Interviewer: The target is the glycine cleavage system H protein from a Planctomycetota bacterium.

Target sequence: MTQHYLPTHEWARQDGATVTIGLSAFAAGEVGEVIHVQLPDVGTKVARGKACAEIESVKSVNDYYSPVDGEVVEVNEAVKANPELLNSDPAGKGWFVKVKPTSAKPLDGLMNEADYQKQIRK

Starting binder sequence: SLREYRRQLAAAERNFDRILERLRAVRRKMAEAAAEGAPEGEQRELAEQEAKLINILRYLMDAIIGYIEQIEELQ

Predicted starting complex, target first:
């Protein structure tokens, strides 16, 4: 169960029938201390590459783009209540939402970890 | 662009208000902890939270001023 990435630093991980999505540790470091996250509600339709959330930090407000197509089925209330989780545990407790995908292979076309690590080292 | 600077300014202003509210809450907890004679470790942790929030407010104020200046230059 490895994470796959958009070039804009969003990650996706398939956990059985759903896909969990979040922001990479690299991007969480770049945005600085997170003050607020605006996440979509359960039932929201999301599409790969389309903005579905916002991340507000000390440095800026940034759009978050969905790495997958589908429908939101779970929202992480912990990261909404404690946005600093995005800085301290972005790949774990800092997850954003779980998506029921519309594709049998929802991660196809995303960067694997190795390719993503090459991108962020540049 | 003027639109992007205005978006960033609005977010910085809203976040300033959020952090100020959190700072007031931490200061209330500090007052309570002092009155109750709470352990020194708890009081120190609250003071560290206060210091961090003050630093965030300073950064946000600097950002707000910068965005206002950029907006004025573009009008």
């Amino acid at each position: 169960m490895t994470q796959h990435y958009l070039p804009t630093h969003e990650w996706a991980r398939q956990d059985g029938a759903t896909v969990t999505i979040g922001l990479s540790a690299f991007a969480a470091g770049e945005v600085g201390e997170v003050i607020h996250v605006q996440l979509p509600d359960v039932g929201t339709k999301v599409a790969r590459g389309k903005a579905c959330a916002e991340i507000e930090s000390v440095k800026s407000v940034n759009d978050y783009y969905s790495p997958v197509d589908g429908e939101v089925v779970e929202v992480n209330e912990a990261v909404k209540a404690n946005p600093e989780l995005l800085n301290s545990d972005p790949a774990g407790k800092g997850w954003f939402v779980k998506v029921k995908p519309t594709s049998a292979k929802p991660l196809d076309g995303l960067m694997n970890e190795a390719d993503y690590q090459k991108q962020i080292r540049k | 662009s003027l639109r992007e600077y205005r978006r960033q300014l609005a977010a910085a202003e809203r976040n300033f208000d959020r952090i100020l509210e959190r700072l007031r809450a931490v200061r209330r907890k500090m007052a309570e902890a002092a009155a109750e004679g709470a352990p020194e470790g708890e009081q120190r942790e609250l003071a560290e939270q206060e210091a961090k929030l003050i630093n965030i407010l300073r950064y946000l104020m600097d950002a707000i001023i910068g965005y206002i200046e950029q907006i004025e230059e573009l009008q």

The structures and binding effects here are computed predictions, plausible perhaps, but not measurements.

The first variant puts leucine in place of the binder's Arg14, tyrosine in place of Arg18 and leucine in place of Ile19. What happens?

Designer: Both arginines form salt bridges with target Glu56, Arg18 also packs against and hydrogen-bonds to target His36, and Ile19 rests on target Ile35. The predicted loss is large, so the parent sequence stays. No reliable binding pose emerges. Losing both salt bridges at once may contribute, but the mutations can't be separated here.

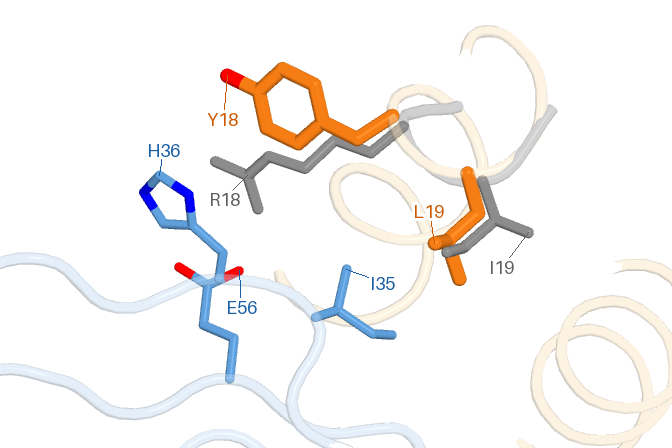
Tyrosine in place of Arg18 and leucine in place of Ile19, overlaid on the parent's pose, with old side chains gray, new ones orange and target Ile35, His36 and Glu56 blue. Dashes in these pictures mark polar contacts in a single prediction; the text counts only contacts that most of the models share.

Interviewer: What about proline in place of Arg14, threonine in place of Asn15 and valine in place of Ile56?

Designer: Arg14 pairs with target Glu56, Asn15 hydrogen-bonds to that glutamate and touches target Ile35, and Ile56 meets target Val58. This variant is expected to be a much weaker binder. Its placement is uncertain, and proline may disrupt the first helix.

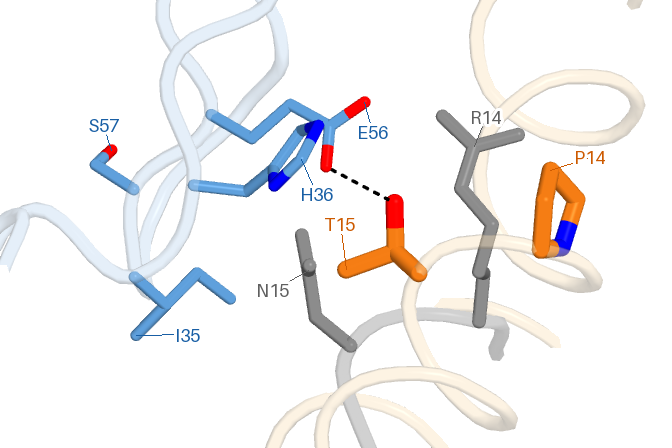
Proline in place of Arg14 and threonine in place of Asn15, with target Ile35, His36, Glu56 and Ser57.

Interviewer: And glutamate in place of Tyr59?

Designer: That tyrosine, on the binder's second helix, lies against target Val58 and Lys59. The modelled interaction gets stronger, and this becomes the parent sequence. Glu59 only grazes Val58, while binder Ile56 gains packing against target Glu33. The contacts don't clearly explain the improvement.

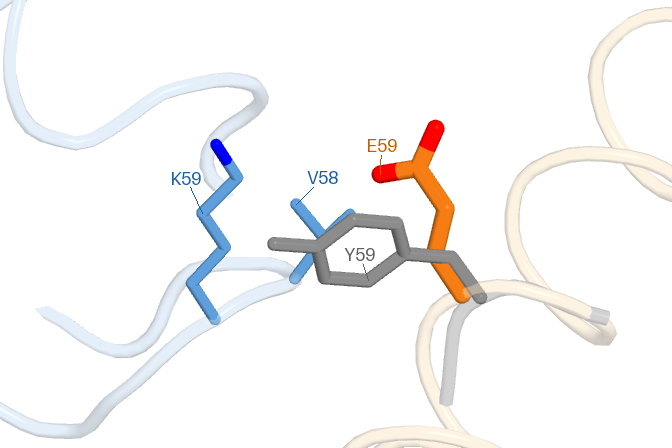
Glutamate in place of Tyr59, with target Val58 and Lys59.

Interviewer: How does tyrosine in place of Ile56 fare?

Designer: Ile56 now touches target Glu33 and Val58. The mutation is predicted to be neutral and isn't kept. Tyrosine holds both contacts, suggesting room for a ring, while binder Glu59 ends up near the similarly charged Glu33.

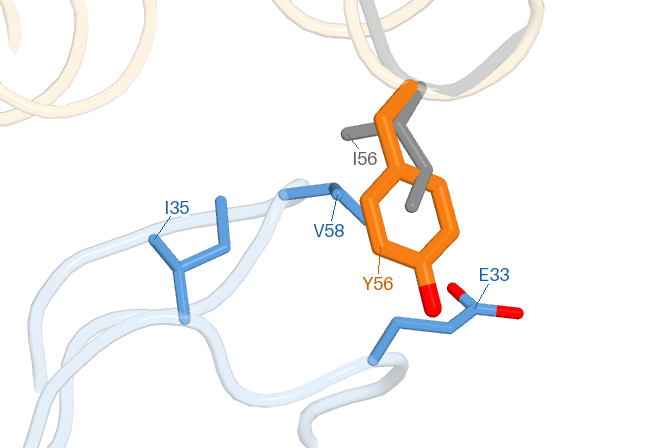
Tyrosine in place of Ile56, with target Glu33, Ile35 and Val58.

Interviewer: What does isoleucine in place of Arg22 do?

Designer: Arg22, on the first helix, hydrogen-bonds to the backbone of target Ile35. The result is a predicted loss. Isoleucine finds no lasting contact, probably because its short, nonpolar side chain cannot supply that bond.

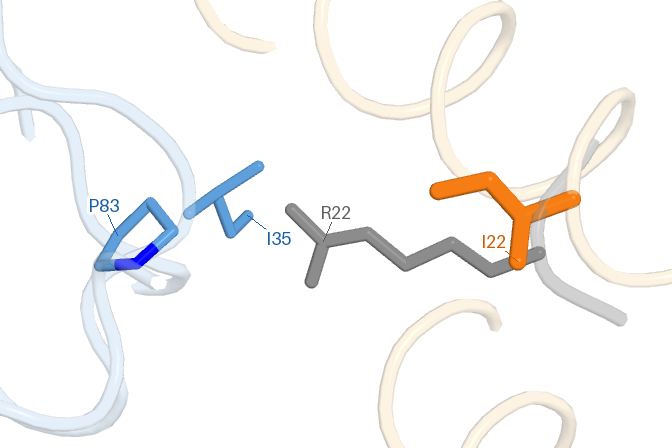
Isoleucine in place of Arg22, with target Ile35 and Pro83.

Interviewer: And glutamate in place of Leu60?

Designer: Leu60, on the second helix, sits against target Ile35 and Val58. The modelled interaction gets far weaker, with no dependable pose. Burying a charge against those hydrophobic side chains is probably costly.

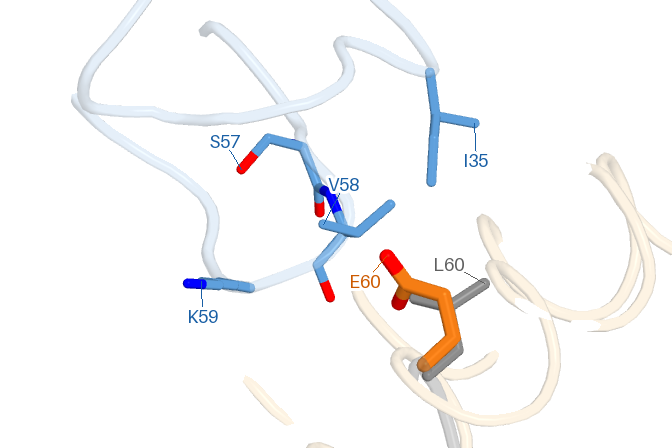
Glutamate in place of Leu60, overlaid on the parent's pose, with target Ile35, Ser57, Val58 and Lys59.

Interviewer: What about arginine in place of Lys52?

Designer: Lys52, also on the second helix, forms a salt bridge with target Glu33. Predicted binding is about unchanged, and lysine stays. Arginine only brushes Glu33, so that bridge seems to contribute little.

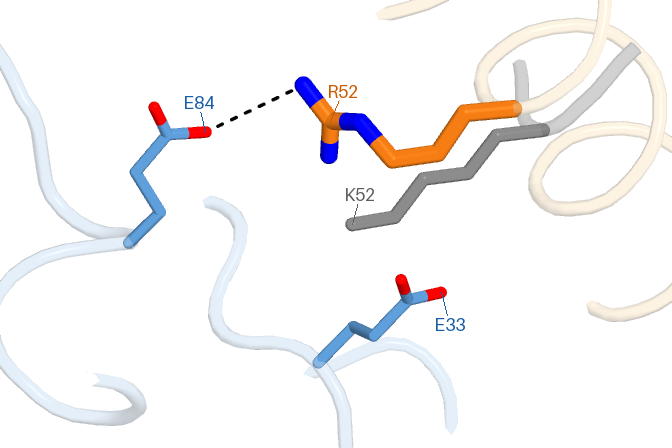
Arginine in place of Lys52, with target Glu33 and Glu84.

Interviewer: What comes of valine in place of Gln8?

Designer: Gln8, on the first helix, touches target Ser60 and Val61 and hydrogen-bonds to the Val61 backbone. The mutation is predicted to be deleterious. Valine keeps only the Val61 packing, and binder Ala11 loses its own contact there. Glutamine's reach and amide probably help seat this end of the helix.

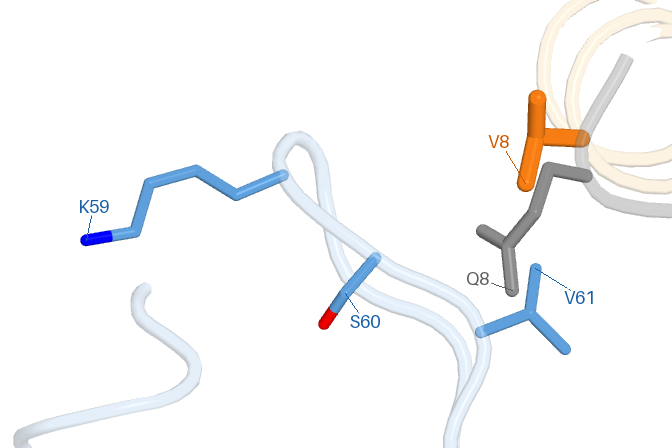
Valine in place of Gln8, with target Lys59, Ser60 and Val61.

Interviewer: And methionine in place of Leu60?

Designer: The leucine contacts target Ile35 and Val58. This variant is expected to be a far weaker binder. Methionine touches the same pair, so the contacts don't explain it. Perhaps leucine's branched shape fits better than a flexible chain.

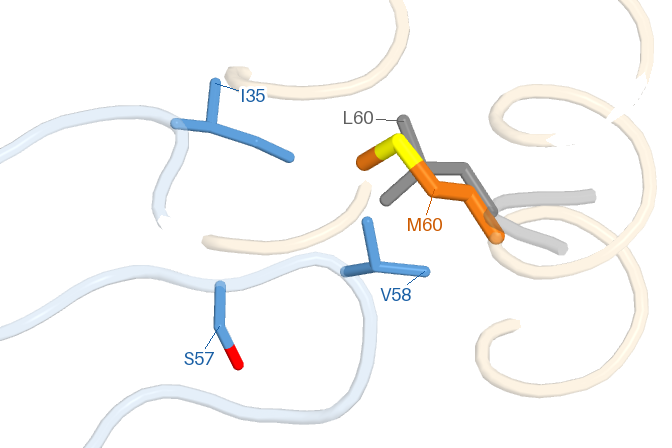
Methionine in place of Leu60, with target Ile35, Ser57 and Val58.

Interviewer: How about tyrosine in place of Arg18, on its own?

Designer: Arg18 lies against target His36 and pairs with target Glu56. There is no clear predicted gain or loss, so arginine stays. Tyrosine packs against target Ile35 and His36, while binder Arg7 loses its contact with target Val61 and Arg22 its backbone hydrogen bond. The ring's packing may offset these losses and the missing salt bridge.

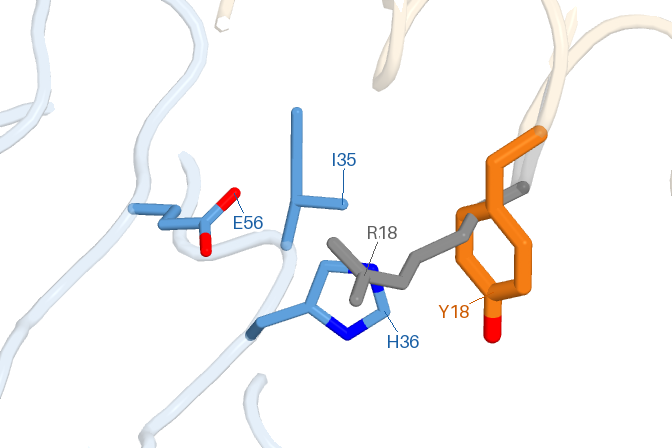
Tyrosine in place of Arg18, with target Ile35, His36 and Glu56.

Interviewer: What happens with methionine in place of Arg22?

Designer: In the parent sequence, Arg22 bonds to the backbone of target Ile35. The modelled interaction gets weaker. Like isoleucine, methionine makes no stable contact, suggesting that length without a hydrogen-bond donor isn't enough.

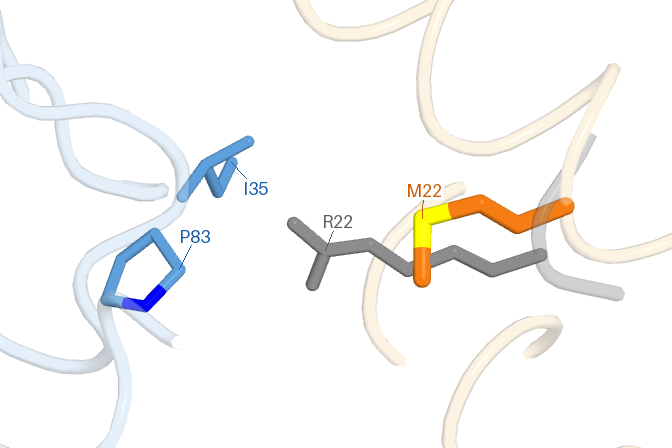
Methionine in place of Arg22, with target Ile35 and Pro83.

Interviewer: And glutamine in place of both Asn15 and Arg22, with leucine in place of Ile56?

Designer: On the target, Asn15 contacts Ile35 and Glu56, Arg22 the Ile35 backbone, and Ile56 both Glu33 and Val58. The predicted loss is large, and no convincing pose appears. Even chemically mild substitutions may together upset the geometry, though none can be singled out.

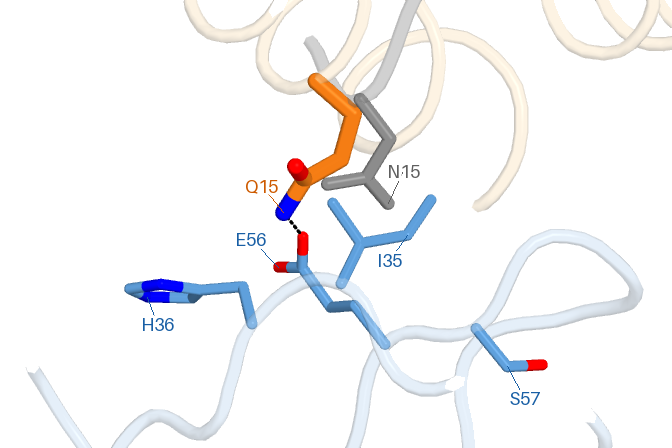
Glutamine in place of Asn15, with target Ile35, His36, Glu56 and Ser57.

Interviewer: What about alanine in place of Arg14, tyrosine in place of Asn15 and histidine in place of Leu60?

Designer: Arg14 and Asn15 engage target Glu56, Asn15 and Leu60 touch target Ile35, and Leu60 also meets target Val58. The combination is predicted to be strongly deleterious. The binder has no settled placement, possibly because polar bonds and hydrophobic packing are disturbed together.

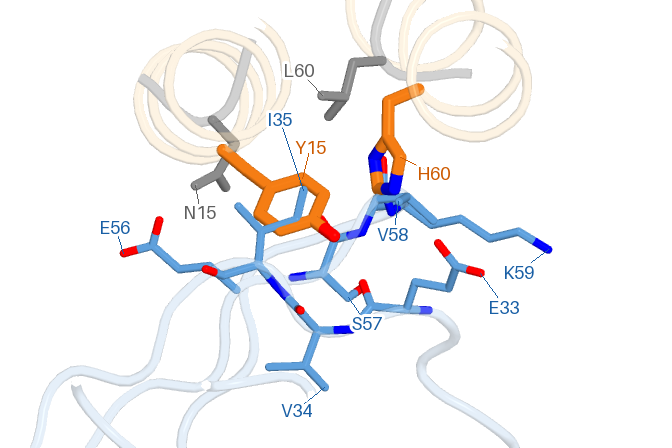
Tyrosine in place of Asn15 and histidine in place of Leu60, overlaid on the parent's pose, with target residues including Ile35, Glu56 and Val58.

Interviewer: How does tyrosine in place of Ala11 fare?

Designer: Ala11, on the first helix, rests against target Val61. The variant is expected to be a much weaker binder, and it has no trustworthy pose. The helix probably lies too close to the target here to fit a ring.

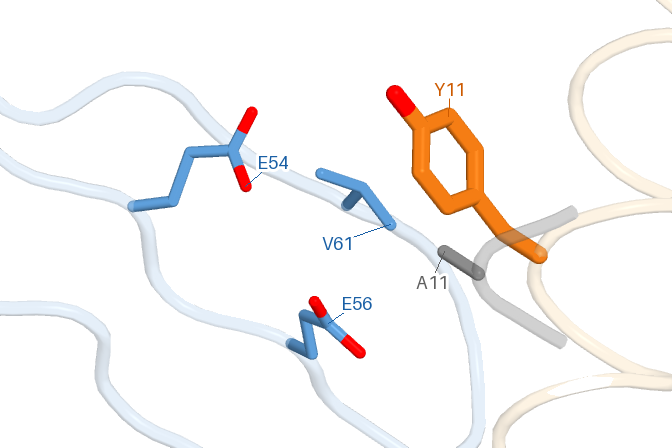
Tyrosine in place of Ala11, with target Glu54, Glu56 and Val61.

Interviewer: And valine in place of Ala63?

Designer: Ala63, on the second helix, only skims target Val58. This is a predicted gain, and valine joins Glu59 in the parent sequence. It lightly touches target Val58 and Lys59, while binder Glu59 comes near the like charge of target Glu33. Valine may fill a small gap, though such faint contacts are thin evidence.

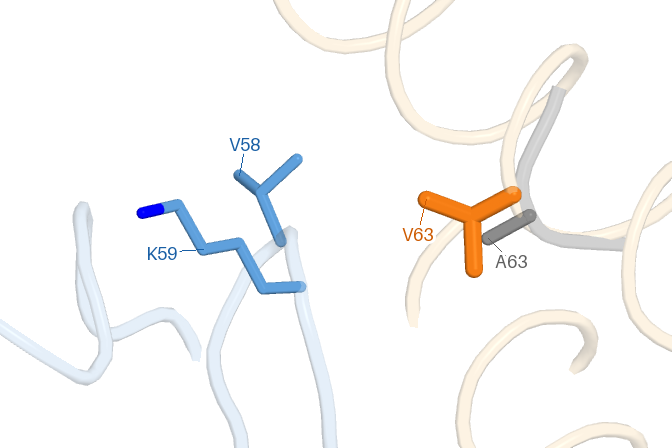
Valine in place of Ala63, with target Val58 and Lys59.

Interviewer: What comes of tryptophan in place of Arg7, methionine in place of Arg14 and glutamine in place of Arg18?

Designer: Arg7 forms salt bridges with target Glu54 and Asp63 and touches target Val61. Arg14 and Arg18 pair with target Glu56, and Arg18 also lies against target Ile35 and His36. The modelled interaction gets far weaker, leaving the pose unresolved. Removing so much positive charge opposite an acidic surface is a likely cause.

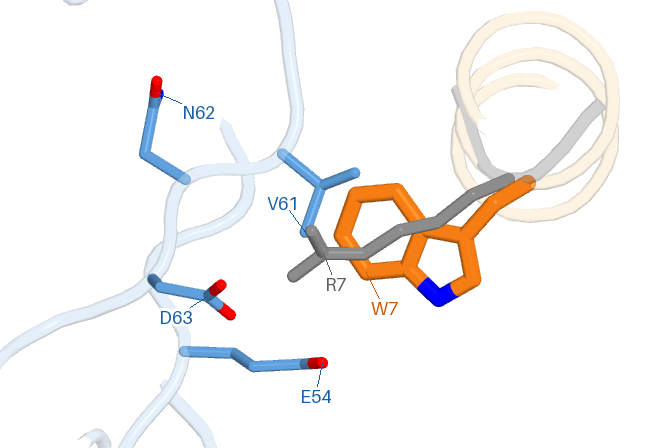
Tryptophan in place of Arg7, overlaid on the parent's pose, with target Glu54, Val61, Asn62 and Asp63.

Interviewer: What about valine in place of Ile19, tyrosine in place of Ile56 and methionine in place of Tyr67?

Designer: Ile19 touches target Ile35, Ile56 meets target Glu33 and Val58, and Tyr67 hydrogen-bonds to the backbone of target Lys59. This variant is expected to be a stronger binder, and all three mutations are kept. Val19 and Tyr56 retain their predecessors' contacts, while Met67 has no steady partner. Binder Lys52 gains a salt bridge with target Glu84, and Val63 now packs against target Lys59. The second helix may sit better, but no single mutation can take the credit.

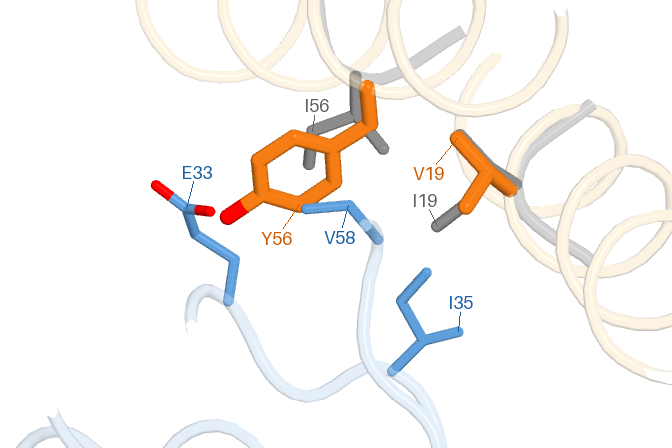
Tyrosine in place of Ile56 and valine in place of Ile19, with target Glu33, Ile35 and Val58.

Interviewer: Which design comes out best overall?

Designer: That one, carrying Val19, Tyr56, Glu59, Val63 and Met67. It is expected to be a far stronger binder than the starting design, and its interface is predicted with confidence.

Final sequence: SLREYRRQLAAAERNFDRVLERLRAVRRKMAEAAAEGAPEGEQRELAEQEAKLINYLRELMDVIIGMIEQIEELQ

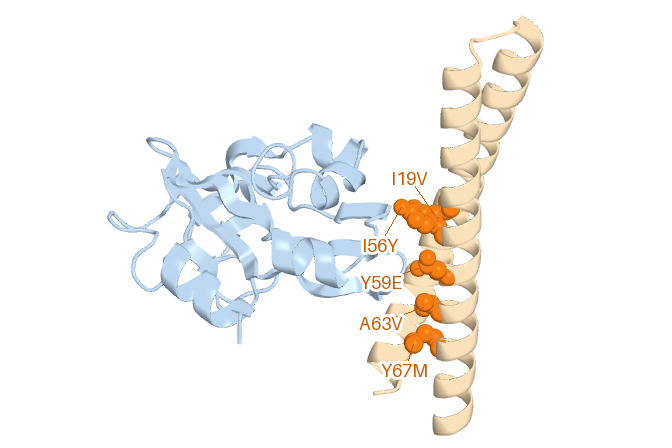
The whole final complex, with the target pale blue, the binder pale orange and side chains that differ from the start as orange spheres.

Interviewer: So what does this target want from a binder?

Designer: The predictions favor close hydrophobic packing on target Ile35, Val58 and Val61, with positive charge facing target Glu54, Glu56 and Asp63. On the binder's first helix, Arg7, Arg14 and Arg18 supply that charge, although position 18 tolerates tyrosine. Gln8 and Arg22 hydrogen-bond to the target's backbone, and position 11 favors a small side chain. Asn15 bonds to target Glu56, and a branched hydrophobic residue at 19 covers target Ile35. Positions 7, 14, 15 and 19 change only in combinations, so their individual importance is less certain.

On the second helix, the predictions favor leucine at 60, valine over alanine at 63 and glutamate over tyrosine at 59. Position 56 accepts isoleucine or tyrosine, and 52 lysine or arginine. They argue against glutamate or even methionine at 60, a bulky ring at 11, nonpolar replacements at 8 or 22, and removing several of the first helix's interface arginines at once.